# Editing a minibinder against a LysR family regulator

The target is a LysR family transcriptional regulator from Gammaproteobacteria; the sequence used may represent one domain of it.

Target sequence: MNIETKWLEDFLSLAVTQSFSRSAQERHLTQPAFSRRIKALEFALGCQLIDRTSVPVQLTDEGQLFRITARNLVLQLQDSVAHLRSLRKKGTRVIDVAVSHTLSLSFFPAFIQSLQDALEDTRTRQLVANVDDSVQALKNGICDFLLAFEDSTLESEAFRKLELQTEQLVPISRADDEGRPLFDLDALDGKTLPYLAYPSGIYLGRCVDALLAKPPHPVTLRQTFESPLADSLKVMALQGLGVAWVPTFAIADELRQGFLVVCGAPAWQRPLTVCLYRCSRPLSLEAETLWQVLERRYGLSASQNVETEA

The binder is a helical miniprotein of 66 residues.

Starting design: SSAYREYLSEELEAIRRVVRRNREFFEDPPNLQRLREGFRRLFRGSPEILREVDRFFRELREELRR

Computed backbone of the complex, before any changes:
Amino acid sequence: MNIETKWLEDFLSLAVTQSFSRSAQERHLTQPAFSRRIKALEFALGCQLIDRTSVPVQLTDEGQLFRITARNLVLQLQDSVAHLRSLRKKGTRVIDVAVSHTLSLSFFPAFIQSLQDALEDTRTRQLVANVDDSVQALKNGICDFLLAFEDSTLESEAFRKLELQTEQLVPISRADDEGRPLFDLDALDGKTLPYLAYPSGIYLGRCVDALLAKPPHPVTLRQTFESPLADSLKVMALQGLGVAWVPTFAIADELRQGFLVVCGAPAWQRPLTVCLYRCSRPLSLEAETLWQVLERRYGLSASQNVETEA
Amino acid sequence: SSAYREYLSEELEAIRRVVRRNREFFEDPPNLQRLREGFRRLFRGSPEILREVDRFFRELREELRR
């Protein structure tokens, strides 16, 4: 049998995107190289999986059947690799944490520093990734924990969570010399405000888009900058370049010092919950010990006690 | 980290557009320097990213002088 695992992943990507060019991009290949790998799989199986005459590209009947098998093979390999990584990590005294982009610069360093006593000789390693890659890293055992904002896609029996901190997503502007916002959402003067935005599709971007879909009153915003990093939006706001929505933990010092000010009433704000996630499967002794410390520190809601026995 | 590298090119292009739209403000060297220092502080843990940021701001400064 001469089938390579990467060919299974290529085929599964194509089944979703229905586009050779998009799948090649996702798989980090040129389109000709991607096409050759799909053909290599079809040759090894002795049948066509892809109907290339259809627009968009579709699976053949054989392709539909093989998709089920390919998915199961990839999942079984992922589960086995995660298990082997867990065994290999026994006694290494390393805890791997996937961290979302927003939390990696503003939250994670202070969080780890607060755990110094509990960690002792145990080192932490940070993987910064988007949510989808972080979820896969958690499932595959690449990381022990995921630090992220609360997300409904992570509400599953496969995961356990701790709510670490409740924050606010607040609109901010640079302050003038009298402590007033340079840009005020509640000025009601009809002026267009420069807007420092997250991309649509990331969690904080969706939060702000929802606020702006039902604003407390009409406002005109002109997007002038886009970054997935709350700290980048903060840098731009400090220069007086617009309004941004940022979590309060990222700007505590600037608010205290008066360099940034909240530039709208509470109706422009949204609560955020920072969570630590893990898979339900057993972790290393060091990771389980840390989890127990965190449960004791953060698991104050009484309903959470039955979830913590491992 | 790889996640920051994934976004770096798009981030730098977004910064370039802001600087160009506010050319008169950023032609004053302290203003461009403060922006550069803000982003250098953000990426201080990544020497290779810092080198790209420094090159980028050097190119921007030269562009503003034309």
């Amino acid at each position: 049998m001469n089938i390579e695992t990467k060919w299974l992943e290529d085929f599964l990507s194509l089944a979703v995107t229905q586009s050779f060019s998009r799948s090649a991009q996702e798989r980090h290949l040129t389109q000709p190289a991607f096409s050759r790998r799909i053909k290599a799989l079809e040759f090894a199986l002795g049948c066509q999986l892809i109907d290339r005459t259809s627009v968009p590209v579709q699976l053949t009947d054989e392709g539909q059947l093989f998709r089920i098998t390919a998915r199961n093979l990839v999942l079984q390999l992922q589960d086995s690799v995660a298990h082997l990584r867990s065994l290999r990590k026994k006694g290494t005294r390393v805890i791997d944490v996937a961290v979302s982009h927003t939390l990696s610069l503003s939250f994670f360093p202070a969080f780890i520093q607060s755990l110094q006593d509990a960690l002792e000789d145990t080192r932490t390693r940070q993987l910064v990734a988007n949510v989808d890659d972080s979820v896969q890293a958690l499932k595959n055992g690449i990381c022990d924990f995921l630090l992220a904002f609360e997300d409904s896609t992570l509400e599953s029996e496969a995961f356990r969570k701790l709510e670490l901190q409740t924050e606010q997503l607040v609109p901010i502007s640079r302050a003038d010399d009298e402590g007033r916002p340079l840009f005020d959402l509640d000025a009601l003067d009809g002026k267009t405000l420069p807007y420092l935005a997250y991309p649509s599709g990331i969690y904080l971007g969706r939060c702000v888009d929802a606020l702006l879909a039902k604003p407390p009153h009409p406002v005109t915003l002109r997007q002038t900058f886009e970054s997935p990093l709350a700290d980048s939006l903060k840098v731009m706001a400090l220069q007086g370049l617009g309004v941004a929505w940022v979590p309060t933990f990222a700007i505590a010092d600037e608010l205290r010092q008066g360099f940034l000010v909240v530039c709208g009433a509470p109706a422009w704000q949204r609560p955020l919950t920072v969570c630590l996630y893990r898979c339900s499967r057993p972790l290393s002794l060091e990771a389980e010990t840390l989890w127990q410390v965190l449960e004791r520190r953060y698991g104050l809601s009484a309903s959470q006690n039955v979830e913590t026995e491992a | 980290s790889s996640a920051y590298r994934e976004y770096l090119s798009e981030e730098l292009e977004a910064i370039r557009r802001v600087v160009r739209r506010n050319r008169e403000f950023f032609e004053d060297p302290p203003n461009l320097q403060r922006l550069r220092e803000g982003f250098r502080r953000l990426f201080r843990g990544s020497p290779e990213i810092l080198r790209e940021v420094d090159r980028f701001f050097r190119e921007l400064r030269e562009e503003l002088r034309r």

The target site spans a strand carrying Phe225 and Ser227, a loop with Pro228 and Leu229, and a helix running through Asp231, Ser232, Val235 and Met236. Initially, the binder's first helix follows the strand and loop, its second touches target Leu241, and its third lies against the target helix.

All structures and binding effects here are computed, and none has been tested experimentally. Each step is compared with the working design, the best so far.

## Step 1: Ile15Trp and Phe39Trp

With Ile15Trp and Phe39Trp, predicted affinity falls sharply. Binder Ile15 packs against target Phe225, and binder Phe39 against target Ser232, Val235 and Met236. The variant has no reliable placement. Two bulky indoles may overcrowd this surface, though neither can be blamed individually.

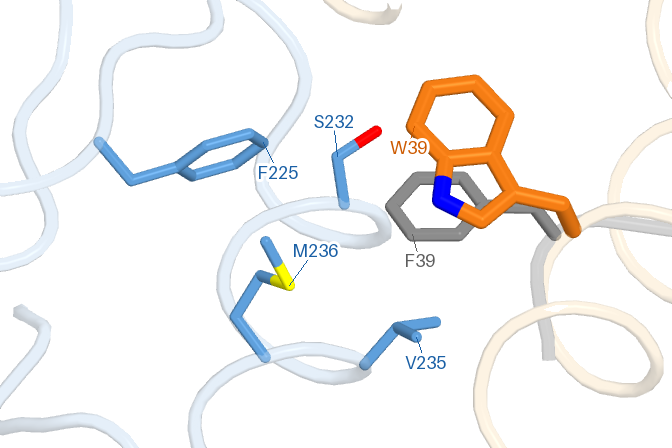
Phe39Trp overlaid on the earlier pose near target Phe225, Ser232, Val235 and Met236, with the old side chain gray, the new one orange and target residues blue. Throughout, dashed lines are the polar contacts of just the one model drawn; the text counts only contacts that most of the models share.

## Step 2: Glu11Val and Arg34Lys

Glu11Val with Arg34Lys is predicted to diminish binding greatly. Binder Glu11 hydrogen-bonds to target Ser227 and Ser232, while binder Arg34 only grazes target Gln239. The variant's position is uncertain. Valine's side chain cannot form those bonds, making it the likelier cause, but the edits are not separated.

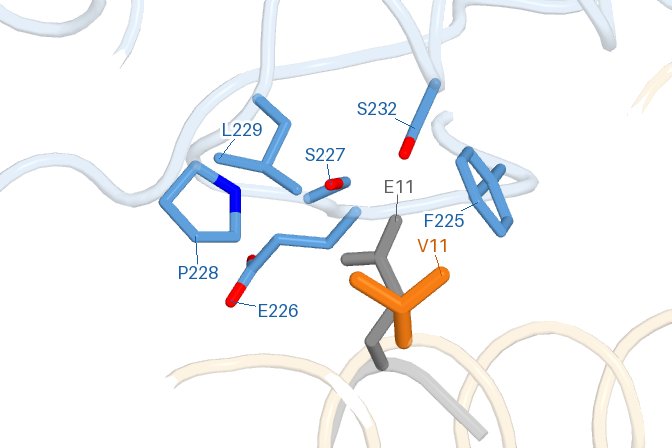
Glu11Val beside target Ser227, Ser232 and their neighbors.

## Step 3: Leu35Ile and Leu42Arg

The pair Leu35Ile and Leu42Arg underperforms badly in silico. In the binder's third helix, Leu35 rests on target Met236, and Leu42 on target Leu105, Asp231 and Ser232. No dependable pose emerges. Arginine may be too long despite the nearby aspartate, or isoleucine's branching may disturb the helix.

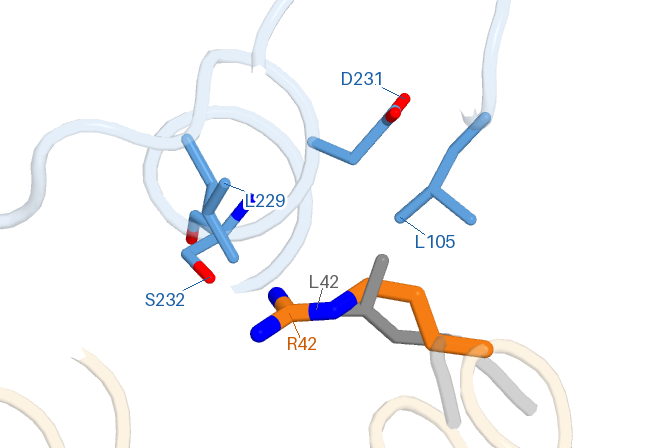
Leu42Arg superimposed on the earlier pose near target Leu105, Leu229, Asp231 and Ser232.

## Step 4: Ala14Phe

Ala14Phe is predicted to destabilize the complex severely. Binder Ala14 lies against target Phe225, and its replacement leaves the docking unresolved. Where a methyl group already reaches the target, there is probably no room for a ring.

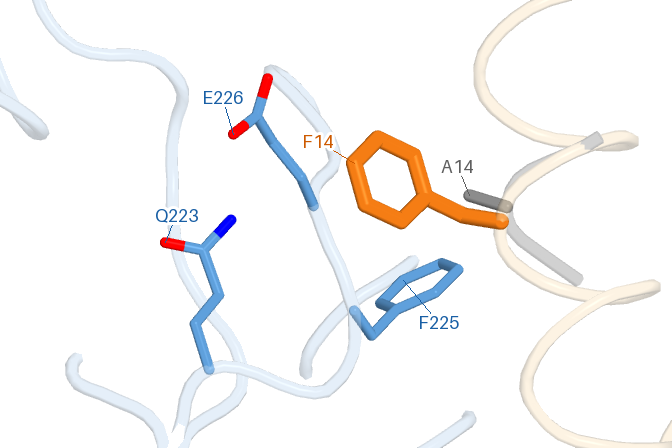
Ala14Phe placed on the earlier pose beside target Gln223, Phe225 and Glu226.

## Step 5: Ser9Ala and Val18Ala

With Ser9Ala and Val18Ala, predicted affinity rises. Binder position 9 has no consistent target contact either way. Val18 packs on target Phe225, whereas Ala18 only brushes Thr224, Phe225 and Met236. The pose shifts, and binder Arg21 gains packing against target Thr224. The smaller residue may let the first helix settle differently, while Ala9 may favor helix formation; their shares are unknown. Both edits enter the working design.

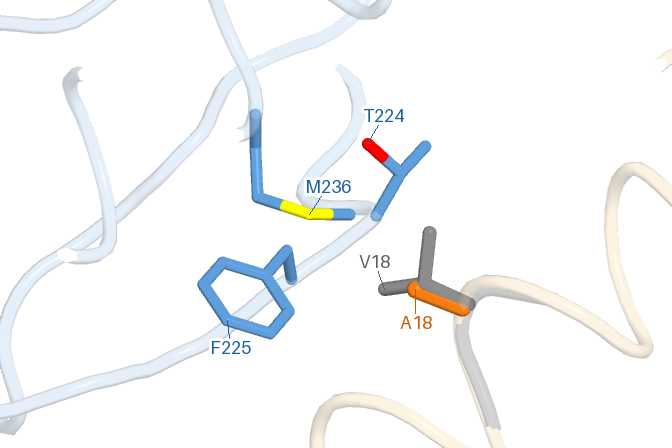
Val18Ala near target Thr224, Phe225 and Met236, with the old binder laid onto the new pose.

## Step 6: Leu35Trp and Gly38Leu

Predicted affinity is much lower with Leu35Trp and Gly38Leu. Binder Leu35 now packs against target Gln239, and binder Gly38 just reaches target Val235. The variant cannot be placed with confidence. Either enlargement could push the third helix away from the target.

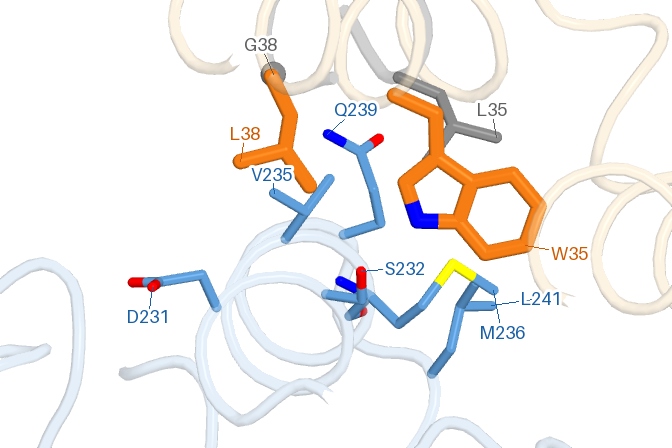
Leu35Trp and Gly38Leu overlaid on the earlier pose near target Val235, Met236 and Gln239.

## Step 7: Leu42Val

Leu42Val is predicted to boost binding. Binder Leu42 packs on target Leu105 and Asp231, while valine keeps only Asp231. Losing a contact does not explain the gain, though a shorter side chain may fit more easily. Val42 is carried forward.

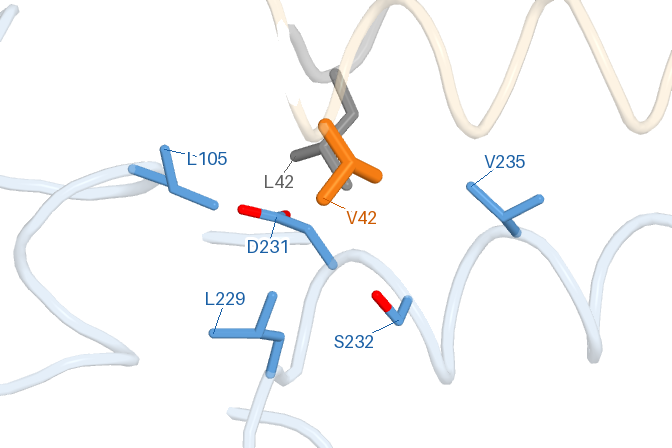
Leu42Val among target Leu105, Leu229, Asp231, Ser232 and Val235.

## Step 8: Arg41Glu

After Arg41Glu, predicted affinity falls steeply. Binder Arg41 has no persistent target contact, yet the variant lacks a credible pose. Direct contacts offer no explanation; the charge reversal might affect the binder's own helix or longer-range electrostatics.

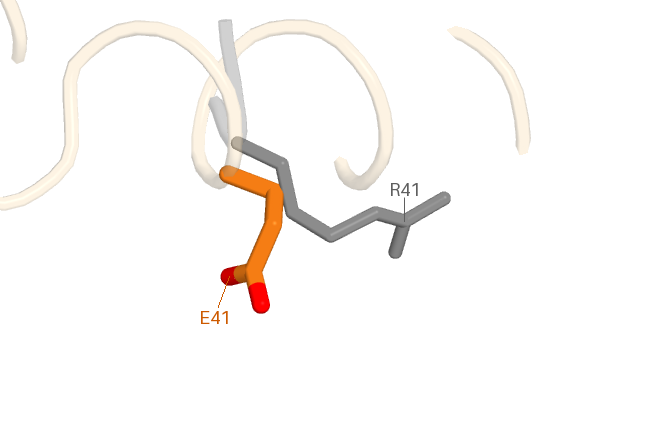
Arg41Glu on the earlier pose, with no target residue close enough to draw.

## Step 9: Glu10Arg

Glu10Arg leaves predicted affinity essentially unchanged. Neither side chain, in the binder's first helix, steadily touches the target, which may explain the tolerance. The working design keeps Glu10.

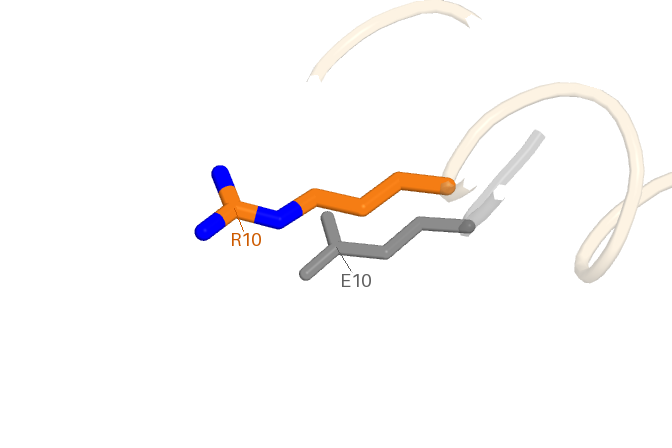
Glu10Arg, with no target residue near enough to show.

## Step 10: Arg34His

Arg34His underperforms by a wide margin in silico. Binder Arg34 merely skims target Gln239, but with histidine the binding mode becomes uncertain. So light a contact hardly explains the loss; arginine's charge or helix preference may matter.

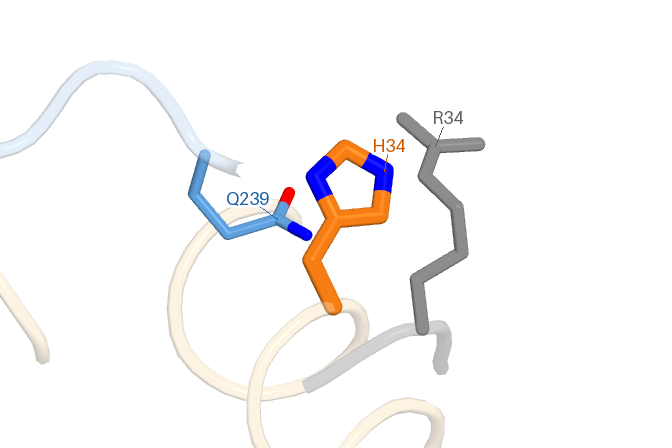
Arg34His beside target Gln239.

## Step 11: Phe25His

Phe25His is predicted to stabilize the complex. In the binder's second helix, Phe25 scarcely reaches target Gln239, whereas histidine hydrogen-bonds to both its backbone and side chain. Binder Phe26 also gains packing on Gln239, and the backbone of binder Asn31 bonds to it. A ring with polar nitrogens seems to suit this glutamine better than a hydrocarbon ring. His25 joins the working design.

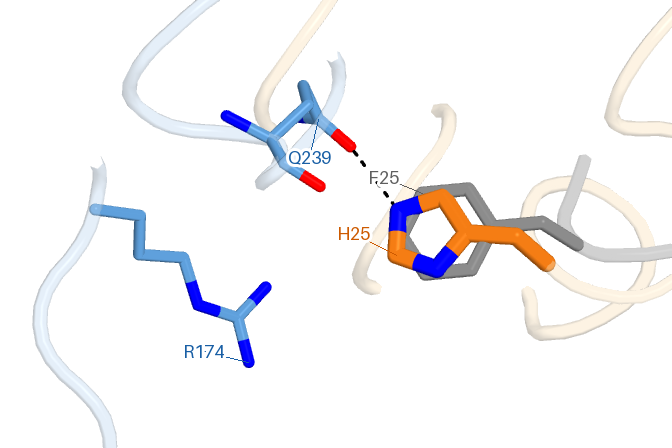
Phe25His near target Arg174 and Gln239.

## Step 12: Val42His

Val42His makes predicted affinity far lower. Binder Val42 packs only on target Asp231; histidine packs on Leu105, Leu229 and Asp231 and hydrogen-bonds to the aspartate. Binder Ile15 and Leu35 also gain target Met236. The extra contacts do not account for the loss, which may reflect crowding or the cost of burying a polar ring.

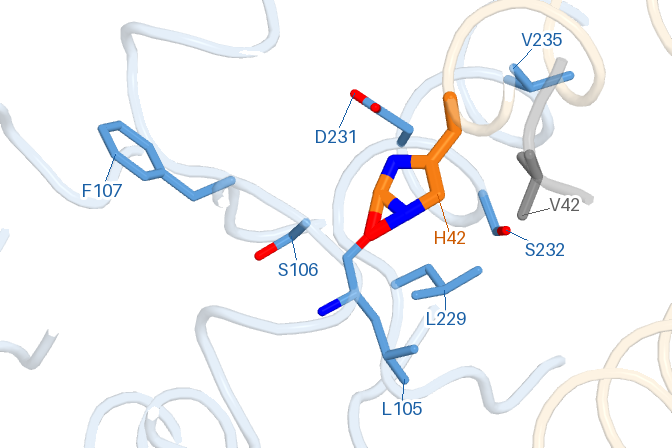
Val42His surrounded by target residues including Leu105, Leu229 and Asp231.

## Step 13: Glu11Pro and Val42Leu

Together, Glu11Pro and Val42Leu are predicted to diminish binding drastically. The variant has no trustworthy pose. Proline removes binder Glu11's bonds to target Ser227 and Ser232 and tends to break helices, while leucine reverses the earlier gain beside target Asp231. Since earlier designs dock with Leu42, proline is the stronger suspect.

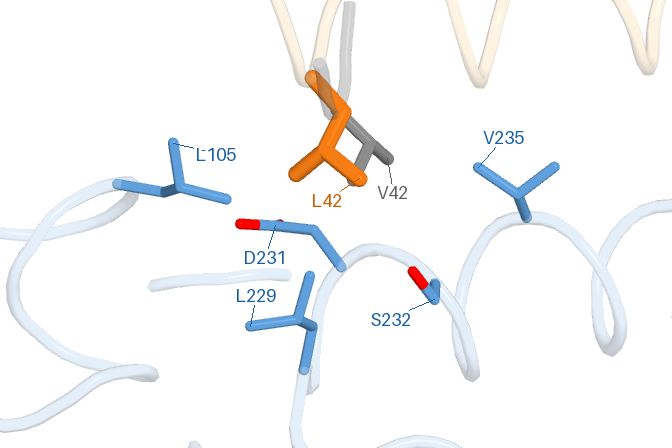
Val42Leu superimposed on the earlier pose near target Leu105, Leu229 and Asp231.

## Step 14: His25Gln and Asn31Ser

With His25Gln and Asn31Ser, predicted affinity holds about level. Binder Gln25 keeps the hydrogen bond to target Gln239's backbone but loses the other. Binder Ser31 only brushes Gln239, without Asn31's backbone bond. The surviving bond may be enough. Neither edit is kept.

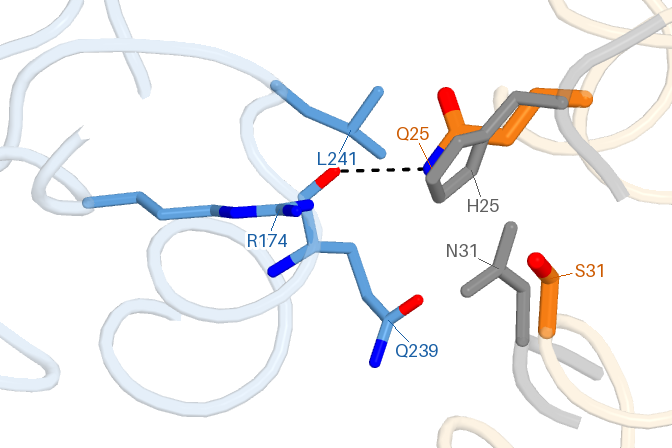
His25Gln and Asn31Ser near target Arg174, Gln239 and Leu241.

## Step 15: Phe39Ser

Phe39Ser is predicted to destabilize the complex strongly. Binder Phe39 covers target Ser232, Val235 and Met236, while serine makes only glancing contact with Val235. The small polar side chain probably leaves this largely hydrophobic patch unfilled.

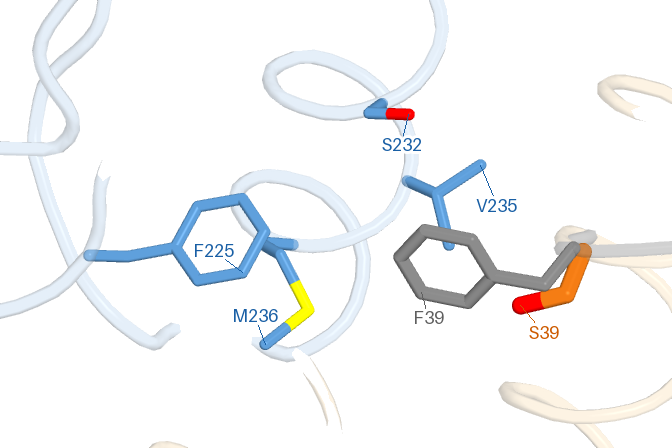
Phe39Ser facing target Phe225, Ser232, Val235 and Met236.

## Step 16: Glu11Asp and Phe39Ser

Predicted affinity falls heavily with Glu11Asp and Phe39Ser, and no convincing pose remains. Aspartate keeps binder Glu11's charge but may be too short to reach target Ser227 and Ser232. Phe39Ser alone already causes a large predicted loss, so aspartate's own effect is unclear.

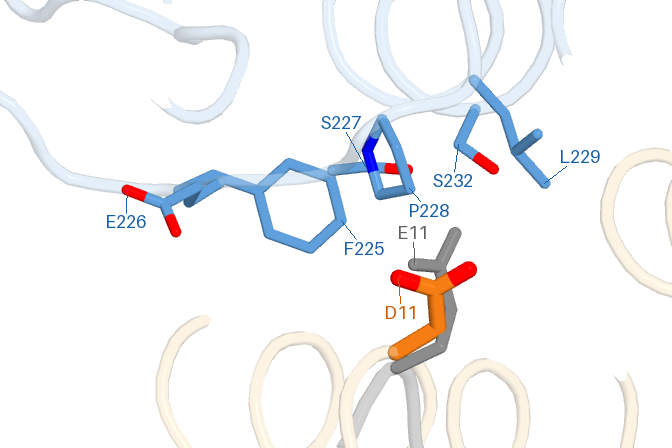
Glu11Asp overlaid on the earlier pose near target Ser227 and Ser232.

## The final design

The best design comes from step 11 and carries Ser9Ala, Val18Ala, Phe25His and Leu42Val. It far outperforms the starting design in silico, with a confidently modeled interface.

Final sequence: SSAYREYLAEELEAIRRAVRRNREHFEDPPNLQRLREGFRRVFRGSPEILREVDRFFRELREELRR

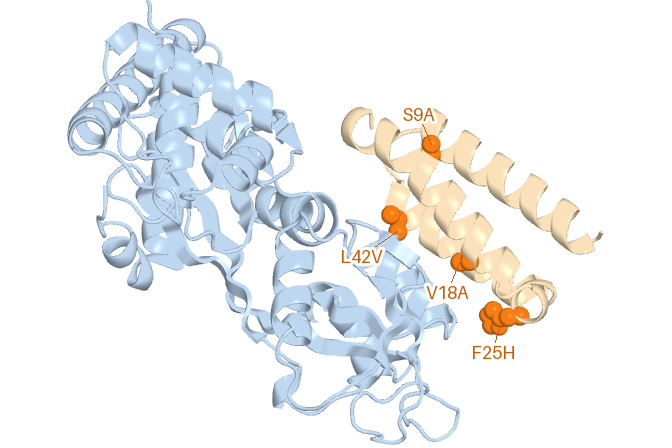
The final complex, with the target pale blue, the binder pale orange and side chains that differ from the start as orange spheres.

## What this target wants

The predictions favor a hydrophobic center with polar anchors. Binder Phe39 covers target Val235 and Met236, and Ala14 and Ile15 meet target Phe225. Binder Glu11 bonds to target Ser227 and Ser232; every replacement fares poorly, though always alongside another edit. Binder position 25 favors a hydrogen-bonding side chain facing target Gln239, with Phe26 and Leu35 packing nearby. Binder Ala3, Tyr4 and Tyr7 extend the interface over target Val128, Leu229 and Pro228, but are not varied here.

Compact residues are favored at binder positions 14 and 42, and probably 18. The predictions argue against rings at 14 or 42, serine at 39, and the paired enlargements at 15 and 39 or 35 and 38. They also favor keeping binder Arg34 and Arg41, although both make little or no contact with the target.